Student: The target is the prolyl 3,4-dihydroxylase TPA1/OFD1 N-terminal domain-containing protein from Triatominae, or possibly one domain of it: MSKSNGAVFNESYRDLKLIDEVKKKYKSLIPCKFENYELITTPFRLLKLSEVIKDNAFLKILQKDLLNLDYVRKDNDLYNLQQSADLNSCTVDSITQFVHLLRSKIEPLLANIIGVTFNGTLSITASLYKSGEYLLCHDDRCDDRCVAFVYYVTESIAEAGGHFRMFDHD

The starting binder is a nanobody, numbered sequentially along its chain: QVQLVESGGGLVQAGGSLRLSCAASGSTSSLFIMGWYRQAPGKERELVAAILVRLPFTYYADSVKGRFTISRDNAKNTVYLQMNSLKPEDTAVYYCAALGLDLRTYYWGQGTQVTVSS

Predicted complex (target, then binder):
Amino acid sequence: MSKSNGAVFNESYRDLKLIDEVKKKYKSLIPCKFENYELITTPFRLLKLSEVIKDNAFLKILQKDLLNLDYVRKDNDLYNLQQSADLNSCTVDSITQFVHLLRSKIEPLLANIIGVTFNGTLSITASLYKSGEYLLCHDDRCDDRCVAFVYYVTESIAEAGGHFRMFDHD
Amino acid sequence: QVQLVESGGGLVQAGGSLRLSCAASGSTSSLFIMGWYRQAPGKERELVAAILVRLPFTYYADSVKGRFTISRDNAKNTVYLQMNSLKPEDTAVYYCAALGLDLRTYYWGQGTQVTVSS
């Protein structure tokens, strides 16, 4: 049986020419789709990264570990979301590896593309919406801007997105 | 296919309140973000507030922070905009917008007029 290699960043995100192309489109507010990148500008400005982690075995381990977290029900949003505590202090191996990947690879990539330096307090939580579907929210601040990262963990696909408000402050 | 229908607009005195509703119908399980735009005469549309359908994340334009609150009722597939401490500058047609999980399919409502008299 093959085993997981852990939270391994997709090598396609190392292509400097592609990063530069996406950065230009981002700055110009022009929608684009290049390999695993998709920039959407209407009605909301989002940057989607597909297959950030390609190892399906790791993603299944991560999903199982997210299922076993303690969740608190959030009734104030008018629908039943269950939310974990901040994952930055989590000691579960798969989650620690994912948080490390986020901080060491995903955040620097996104900071480069959007032209900012992240320096705010981060919180990372898992939200359980229905069986097997997890959304991880991530906040960062840069110069009075707040960027939301949404990491979609379902059926071995992972994605990250940006928040529209960040782009209005250039 | 999704349809968005706004309601709750009207005439209100400055300092007053209104609550807008955006009811979504059709294949609403595919929605990712919903939000509100507004457009005053002769001005470009501006994003006022947005909410992720499945996450506790909201966005507000600086001009409305502390006065407006976006919320959702996923059982009714409805998003609300509570507008308090209204100013004449808030006068506009308010449009509901939604973006699907595919990040490509989007929808606009027909708009509802909000008029704030001084």
């Amino acid at each position: 049986m093959s085993k997981s290699n852990g939270a391994v960043f997709n090598e396609s995100y190392r292509d400097l020419k592609l990063i530069d192309e996406v950065k230009k489109k981002y700055k110009s507010l022009i929608p684009c789709k290049f390999e695993n990148y998709e920039l959407i500008t209407t009605p909301f400005r989002l940057l989607k990264l597909s297959e950030v982690i390609k190892d399906n075995a790791f993603l299944k381990i991560l999903q199982k570990d997210l299922l076993n977290l303690d969740y608190v029900r959030k009734d104030n949003d008018l629908y039943n979301l269950q939310q974990s505590a901040d994952l930055n202090s989590c000691t579960v191996d798969s989650i620690t590896q994912f948080v490390h990947l986020l901080r060491s690879k995903i955040e620097p990539l996104l900071a480069n593309i959007i032209g900012v330096t992240f320096n705010g307090t981060l919180s990372i939580t898992a939200s359980l919406y229905k069986s097997g579907e997890y959304l991880l929210c991530h906040d960062d601040r840069c110069d009075d801007r707040c960027v939301a990262f949404v990491y979609y963990v379902t059926e071995s696909i992972a994605e990250a997105g940006g928040h529209f408000r960040m782009f209005d402050h250039d | 296919q999704v349809q968005l229908v706004e309601s709750g607009g009207g005439l209100v005195q400055a300092g007053g309140s209104l609550r807008l509703s955006c009811a979504a119908s059709g294949s609403t399980s595919s929605l990712f973000i919903m939000g509100w735009y507004r457009q005053a005469p002769g001005k470009e549309r501006e994003l006022v507030a947005a909410i992720l359908v499945r996450l506790p994340f909201t966005y507000y334009a600086d001009s409305v922070k502390g006065r407006f609150t976006i919320s959702r009722d996923n059982a009714k597939n409805t998003v609300y905009l509570q507008m308090n401490s209204l100013k004449p500058e808030d006068t506009a047609v308010y449009y509901c917008a939604a973006l699907g999980l595919d990040l490509r399919t989007y929808y606009w409502g027909q708009g509802t007029q909000v008029t704030v008299s001084s």

Where does it sit?

Tutor: Against target strands bearing L46, Y129, C137, A148 and V150, and loops bearing P43, F44 and Y79. All three CDRs take part, along with framework residues such as Y37 and W108. Every structure and outcome here is a computed prediction, not a measurement. Each design is compared with the best so far, the parent sequence.

Student: Is I33T an improvement over the starting sequence?

Tutor: No, it is predicted to be a step backward. I33 in CDR1 rests against the target's F44 and L46, and with threonine no reliable pose emerges. A smaller, polar side chain probably suits that greasy patch less well.

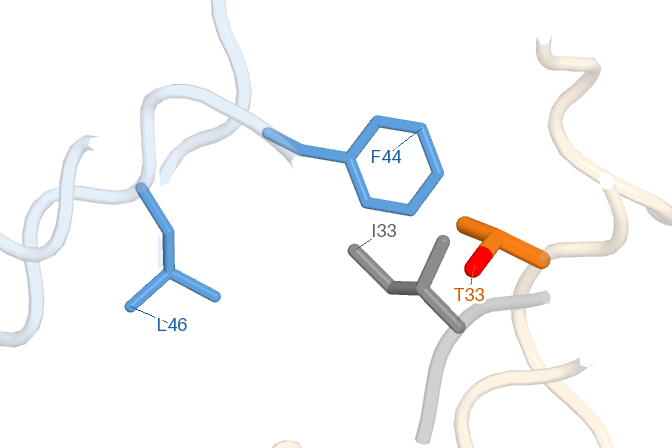
I33T beside target F44 and L46, with the old side chain gray, the new one orange and target residues blue. Throughout, dashed lines are the polar contacts of just the one model drawn; a bond that most other predictions lack is treated as absent in the text.

Student: Do T28I, V53I and L99Q together improve, impair or maintain binding?

Tutor: They likely improve it greatly, and this becomes the parent sequence. Q99 in CDR3 keeps leucine's contacts with target P43, F44 and L46, while its amide adds hydrogen bonds to the backbone of T42 and F44. As the pose shifts, CDR2 position 53 trades a backbone hydrogen bond to target Y79 for a light touch on Y129. Position 28 in CDR1 makes no lasting contact either way. Glutamine is a plausible contributor, but its effect is not isolated.

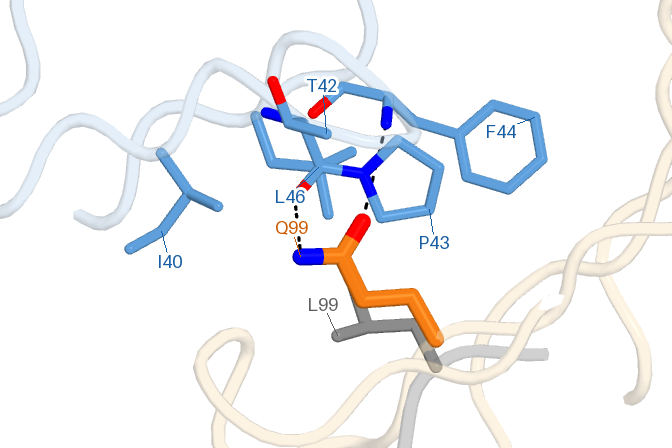
L99Q with target I40, T42, P43, F44 and L46.

Student: How does a design with F32A, R54F and L101R compare with the parent sequence?

Tutor: Its predicted affinity falls short. F32 in CDR1 lies against target L46, V150 and R165, and alanine loses all of that. F54 keeps arginine's contacts with target Y129 and L135 but gives up the salt bridge to E133. R101 in CDR3 picks up that bridge, though near the target's positive K130. Losing the F32 ring may be the main cost.

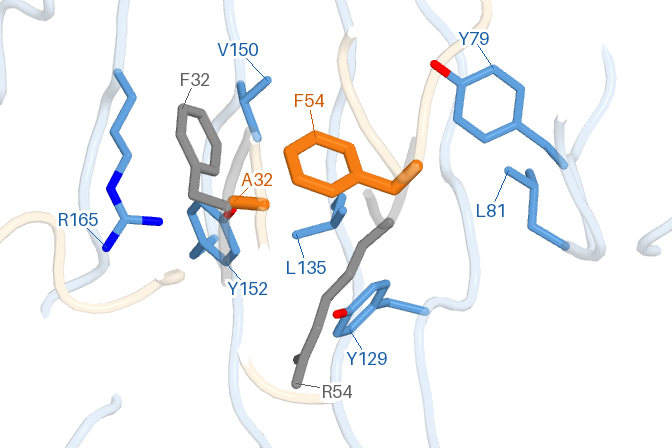
R54F and F32A among target Y129, L135, V150 and R165.

Student: Is the design with Y59E, L101F and L103G worse at binding?

Tutor: No, the two are predicted to be comparable, so the parent sequence stays. In a shifted pose, E59 in CDR2 keeps target F167 but loses C146 and H169, and G103 in CDR3 gives up leucine's packing against L46 and K48. F101 gains target Y129 and L135, so gains and losses may cancel.

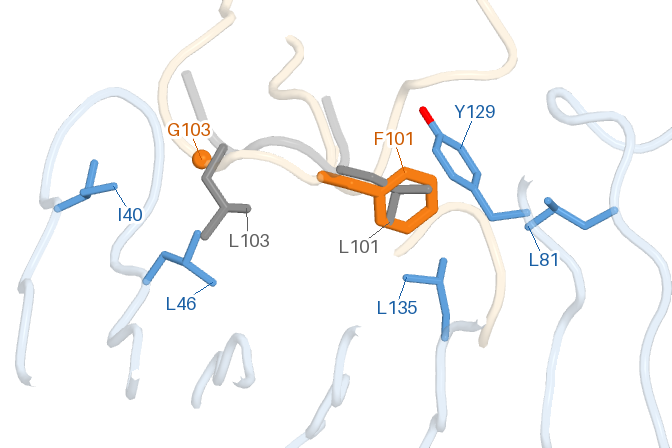
L101F and L103G near target I40, L46, Y129 and L135, with the old binder laid onto the new pose.

Student: Are F32Y, L52K and P56A an improvement?

Tutor: No, they are a large predicted step backward, with no dependable pose. In the parent sequence, F32 sits against target L46, V150 and R165, while L52 in CDR2 grazes V150 and P56 grazes L81, Q83 and S127. A hydroxyl or a charge near the nonpolar V150 could be costly, as could losing proline's rigidity, but these cannot be separated.

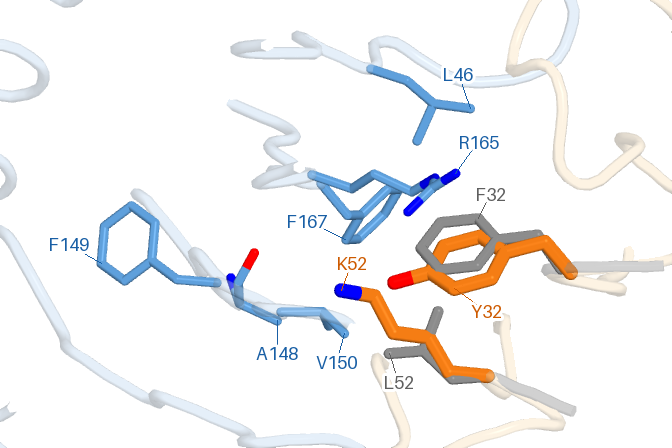
F32Y and L52K near target L46, V150, R165 and F167, with the variant laid onto the earlier design's pose.

Student: What is your estimate for F57Y, A98L and L101S?

Tutor: They likely impair binding severely. F57 in CDR2 nestles among target D139, C146, A148 and F167, whereas Y57, in a shifted pose, meets only H169. L98 loses alanine's faint contact with target P43 and F44, and S101 keeps the backbone hydrogen bond to R165. Framework Y37 also loses its hold on target P43, so the disruption spreads beyond the substitutions.

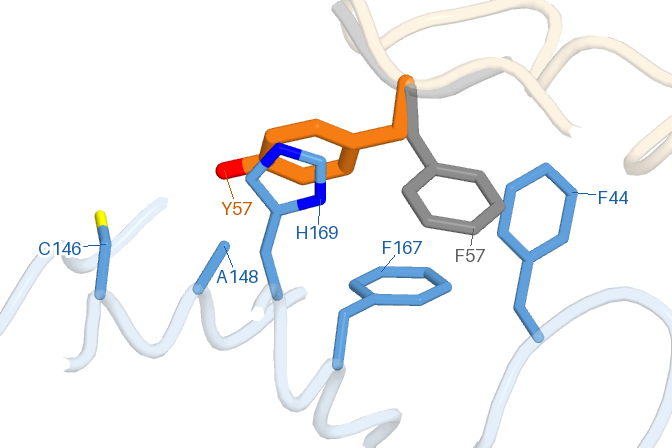
F57Y near target C146, A148, F167 and H169, with the old binder laid onto the new pose.

Student: How does I33D compare with the parent sequence?

Tutor: It falls far short in the prediction, and no credible pose is found. I33 now lies against the target's F44 and F167. Burying a carboxylate beside two aromatic rings would strip away its water without offering a compensating partner, which probably explains the result.

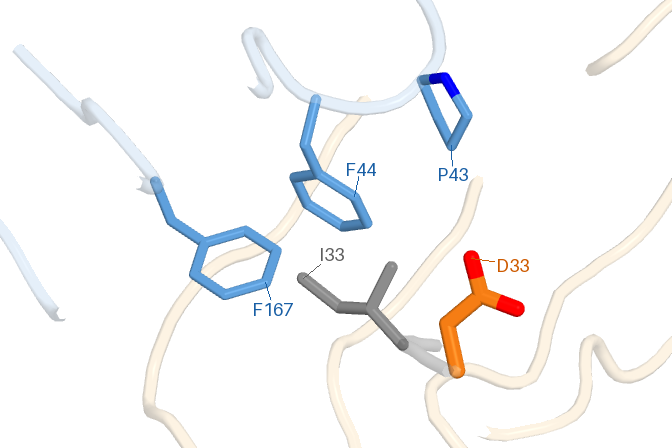
I33D beside target P43, F44 and F167.

Student: Is F57Y alone worse at binding?

Tutor: Yes, it is predicted to be worse. Tyrosine keeps target D139 and A148 but loses C146 and F167 as the pose moves. The only chemical difference is a hydroxyl, so this spot seems to lack room or a good partner for it.

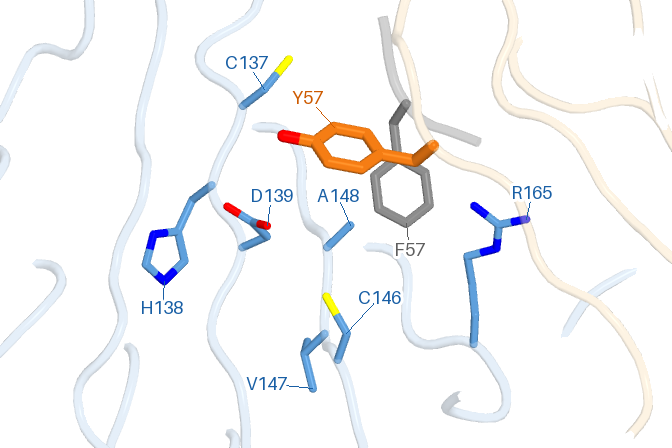
F57Y with target C137, D139, C146, V147 and A148.

Student: Are R54F, L55S and L101R an improvement?

Tutor: Yes, a predicted improvement, and they enter the parent sequence. The pose shifts, and F54 lies against target L81 and L135. The smaller S55 keeps C137 but releases L135 and V150. R101 takes over the salt bridge to target E133 from R54 and adds a hydrogen bond to Y129. R54F and L101R fare worse when paired with F32A, which suggests that keeping F32 matters, although L55S may also help.

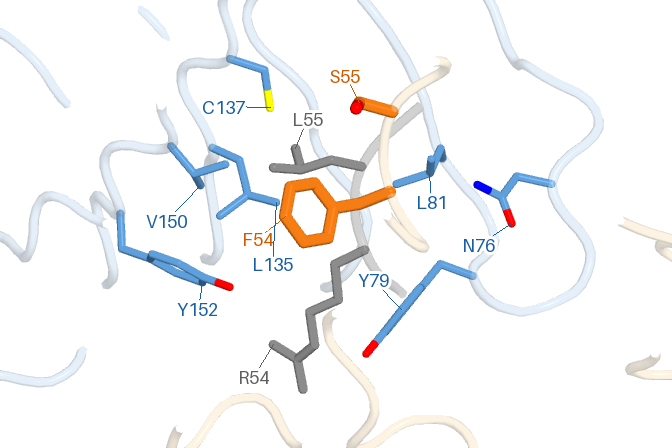
R54F and L55S among target Y79, L81, L135, C137 and V150.

Student: Do S29V, F32S and F57Y improve, impair or maintain binding?

Tutor: They likely impair it heavily. In CDR1, V29 loses serine's packing and backbone hydrogen bond with target Y79. S32 only brushes Y152, where phenylalanine covers L46, V150 and Y152. Y57 again loses target F167, and the shifted pose costs Q99 its hydrogen bond to T42. F57Y is unfavorable even alone, and removing the F32 ring plausibly adds to that.

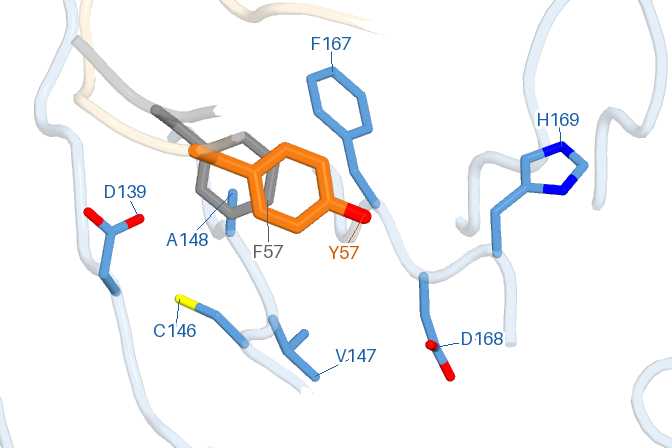
F57Y with target D139, C146, A148 and F167.

Student: How does the design with P56D, A98M and T105S compare?

Tutor: It is predicted to outperform the parent sequence, and replaces it. P56 in CDR2 only skims target Q83, whereas D56 forms a salt bridge with K74. In CDR3, position 98 still just grazes target P43 and F44, and position 105 still has no stable contact. Binder S29 loses its hydrogen bond to Y79. The new charge pair is the most visible gain, though it is not tested alone.

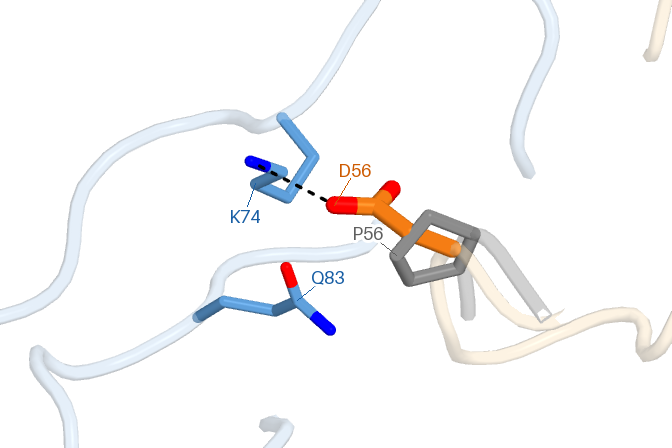
P56D with target K74 and Q83.

Student: Is M34S worse at binding?

Tutor: No, the predictions are comparable, and the parent sequence is retained. Both side chains at this CDR1 position make only glancing contact with target F44, so the interface probably asks little of them. Binder F54 loses a backbone hydrogen bond to target S127 without evident cost.

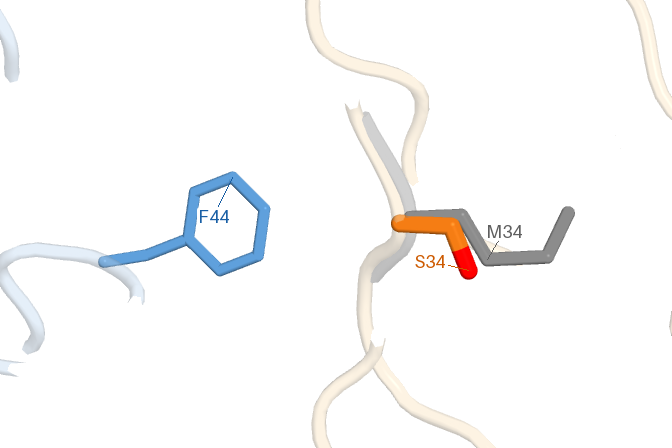
M34S beside target F44.

Student: Is R101F an improvement?

Tutor: Yes, it is a predicted improvement and is carried forward. R101 pairs with target E133 but also sits near the like charge of R165. Phenylalanine gives up the salt bridge, keeps the backbone hydrogen bond to R165, and lies against Y129, L135, Y152 and R165. Broad ring packing without charge repulsion seems worth more here than the ion pair.

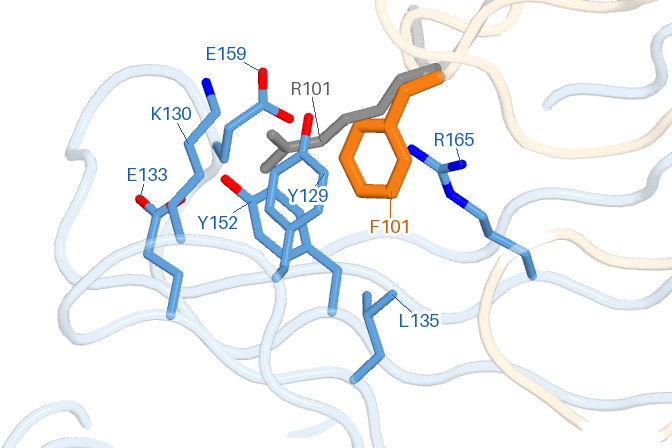
R101F among target Y129, E133, L135, Y152 and R165.

Student: What is your estimate for L103I?

Tutor: It likely impairs binding sharply. L103 in CDR3 contacts target I40, K48 and R165, while isoleucine meets E38 and I40. Further away, CDR2 loses its links to target S127, C137 and K74. Branching next to the backbone may disturb how the binder seats. Bulk is unlikely to be the whole story, since glycine is tolerated here in an earlier combination.

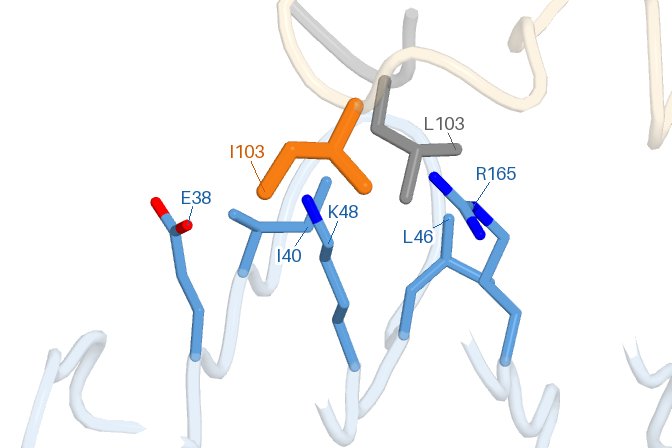
L103I with target E38, I40, K48 and R165.

Student: How does G35S compare with the parent sequence?

Tutor: It is predicted to fall far short, with no trustworthy pose. G35, at the end of CDR1, has only slight contact with target F44, which by itself cannot explain so large a loss. Perhaps having no side chain leaves room for that ring or for the binder's own packing.

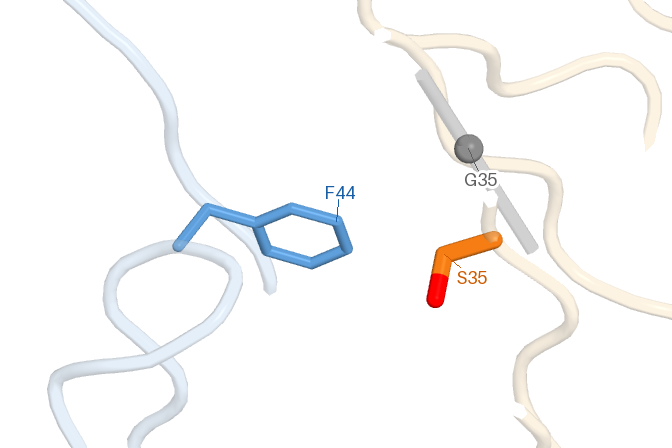
G35S beside target F44.

Student: Is I33M worse at binding?

Tutor: Yes, much worse by prediction. Methionine touches the same target residues, F44 and F167, so the contacts do not account for it. With threonine and aspartate also losing, my inference is that this position needs both isoleucine's nonpolar character and its compact, branched shape.

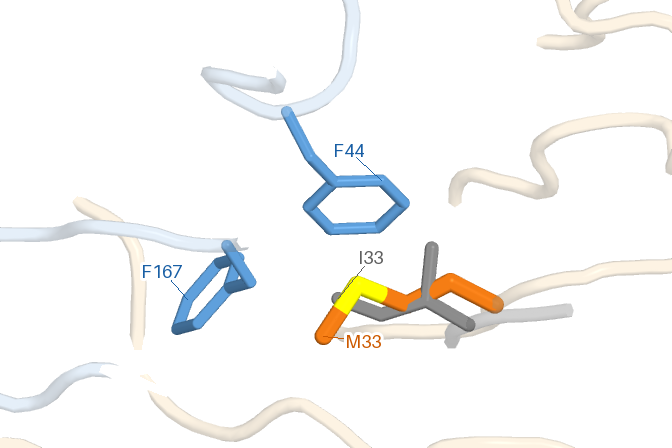
I33M with target F44 and F167.

Student: Are S55T, F57I and F101N an improvement?

Tutor: No, they are a predicted step backward. T55 keeps target C137. I57 holds D139 and A148 but loses C146, V147 and F167. N101 hydrogen bonds to target R165 but gives up the packing against Y129, L135 and Y152. Removing two well-seated rings is the likely cause, with each one's share unknown.

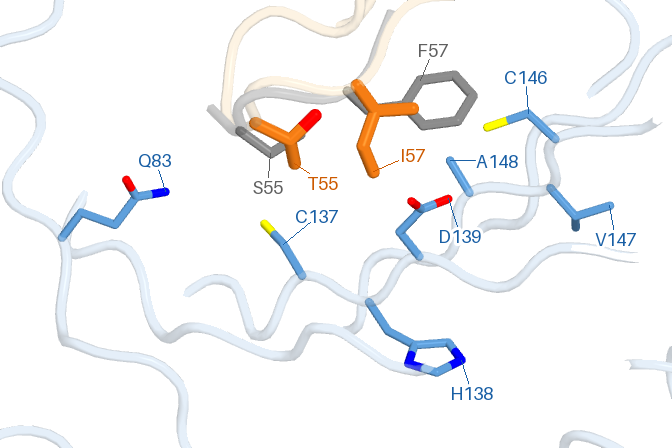
F57I and S55T near target C137, D139, C146, V147 and A148.

Student: Which design comes out best overall?

Tutor: The one carrying T28I, V53I, R54F, L55S, P56D, A98M, L99Q, L101F and T105S. Its modelled interface is confident, and it is predicted to bind far better than the start: QVQLVESGGGLVQAGGSLRLSCAASGSISSLFIMGWYRQAPGKERELVAAILIFSDFTYYADSVKGRFTISRDNAKNTVYLQMNSLKPEDTAVYYCAMQGFDLRSYYWGQGTQVTVSS

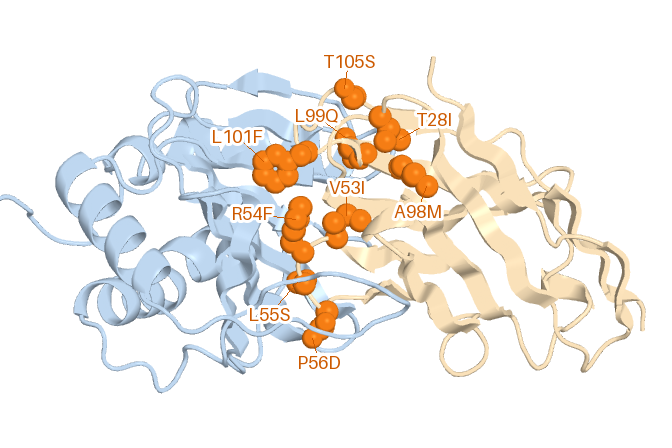
The final complex, with the target pale blue, the binder pale orange and side chains that differ from the start as orange spheres.

Student: So what does this target want from a binder?

Tutor: The predictions favor closely fitted nonpolar and aromatic side chains. That means isoleucine at binder position 33 against target F44 and F167, and phenylalanine at 32 against L46 and V150, at 57 against C146, A148 and F167, and at 101 against Y129, L135, Y152 and R165. Binder Y37, A97, Q99, Y106 and W108 surround the target's P43 loop, while L103 meets I40 and K48.

F54, S55, D56 and Q99 belong to favored combinations, so their individual value is less certain, and Q99's early hydrogen bonds are absent from the final model. Charge appears to suit places with a partner, as with binder D56 and target K74, or binder R104 and target E38.

The predictions argue against polar residues or methionine at 33, serine in place of G35, tyrosine at 57, isoleucine at 103 and, less directly, replacing F32. At this site, even a chemically conservative substitution can carry a large predicted cost.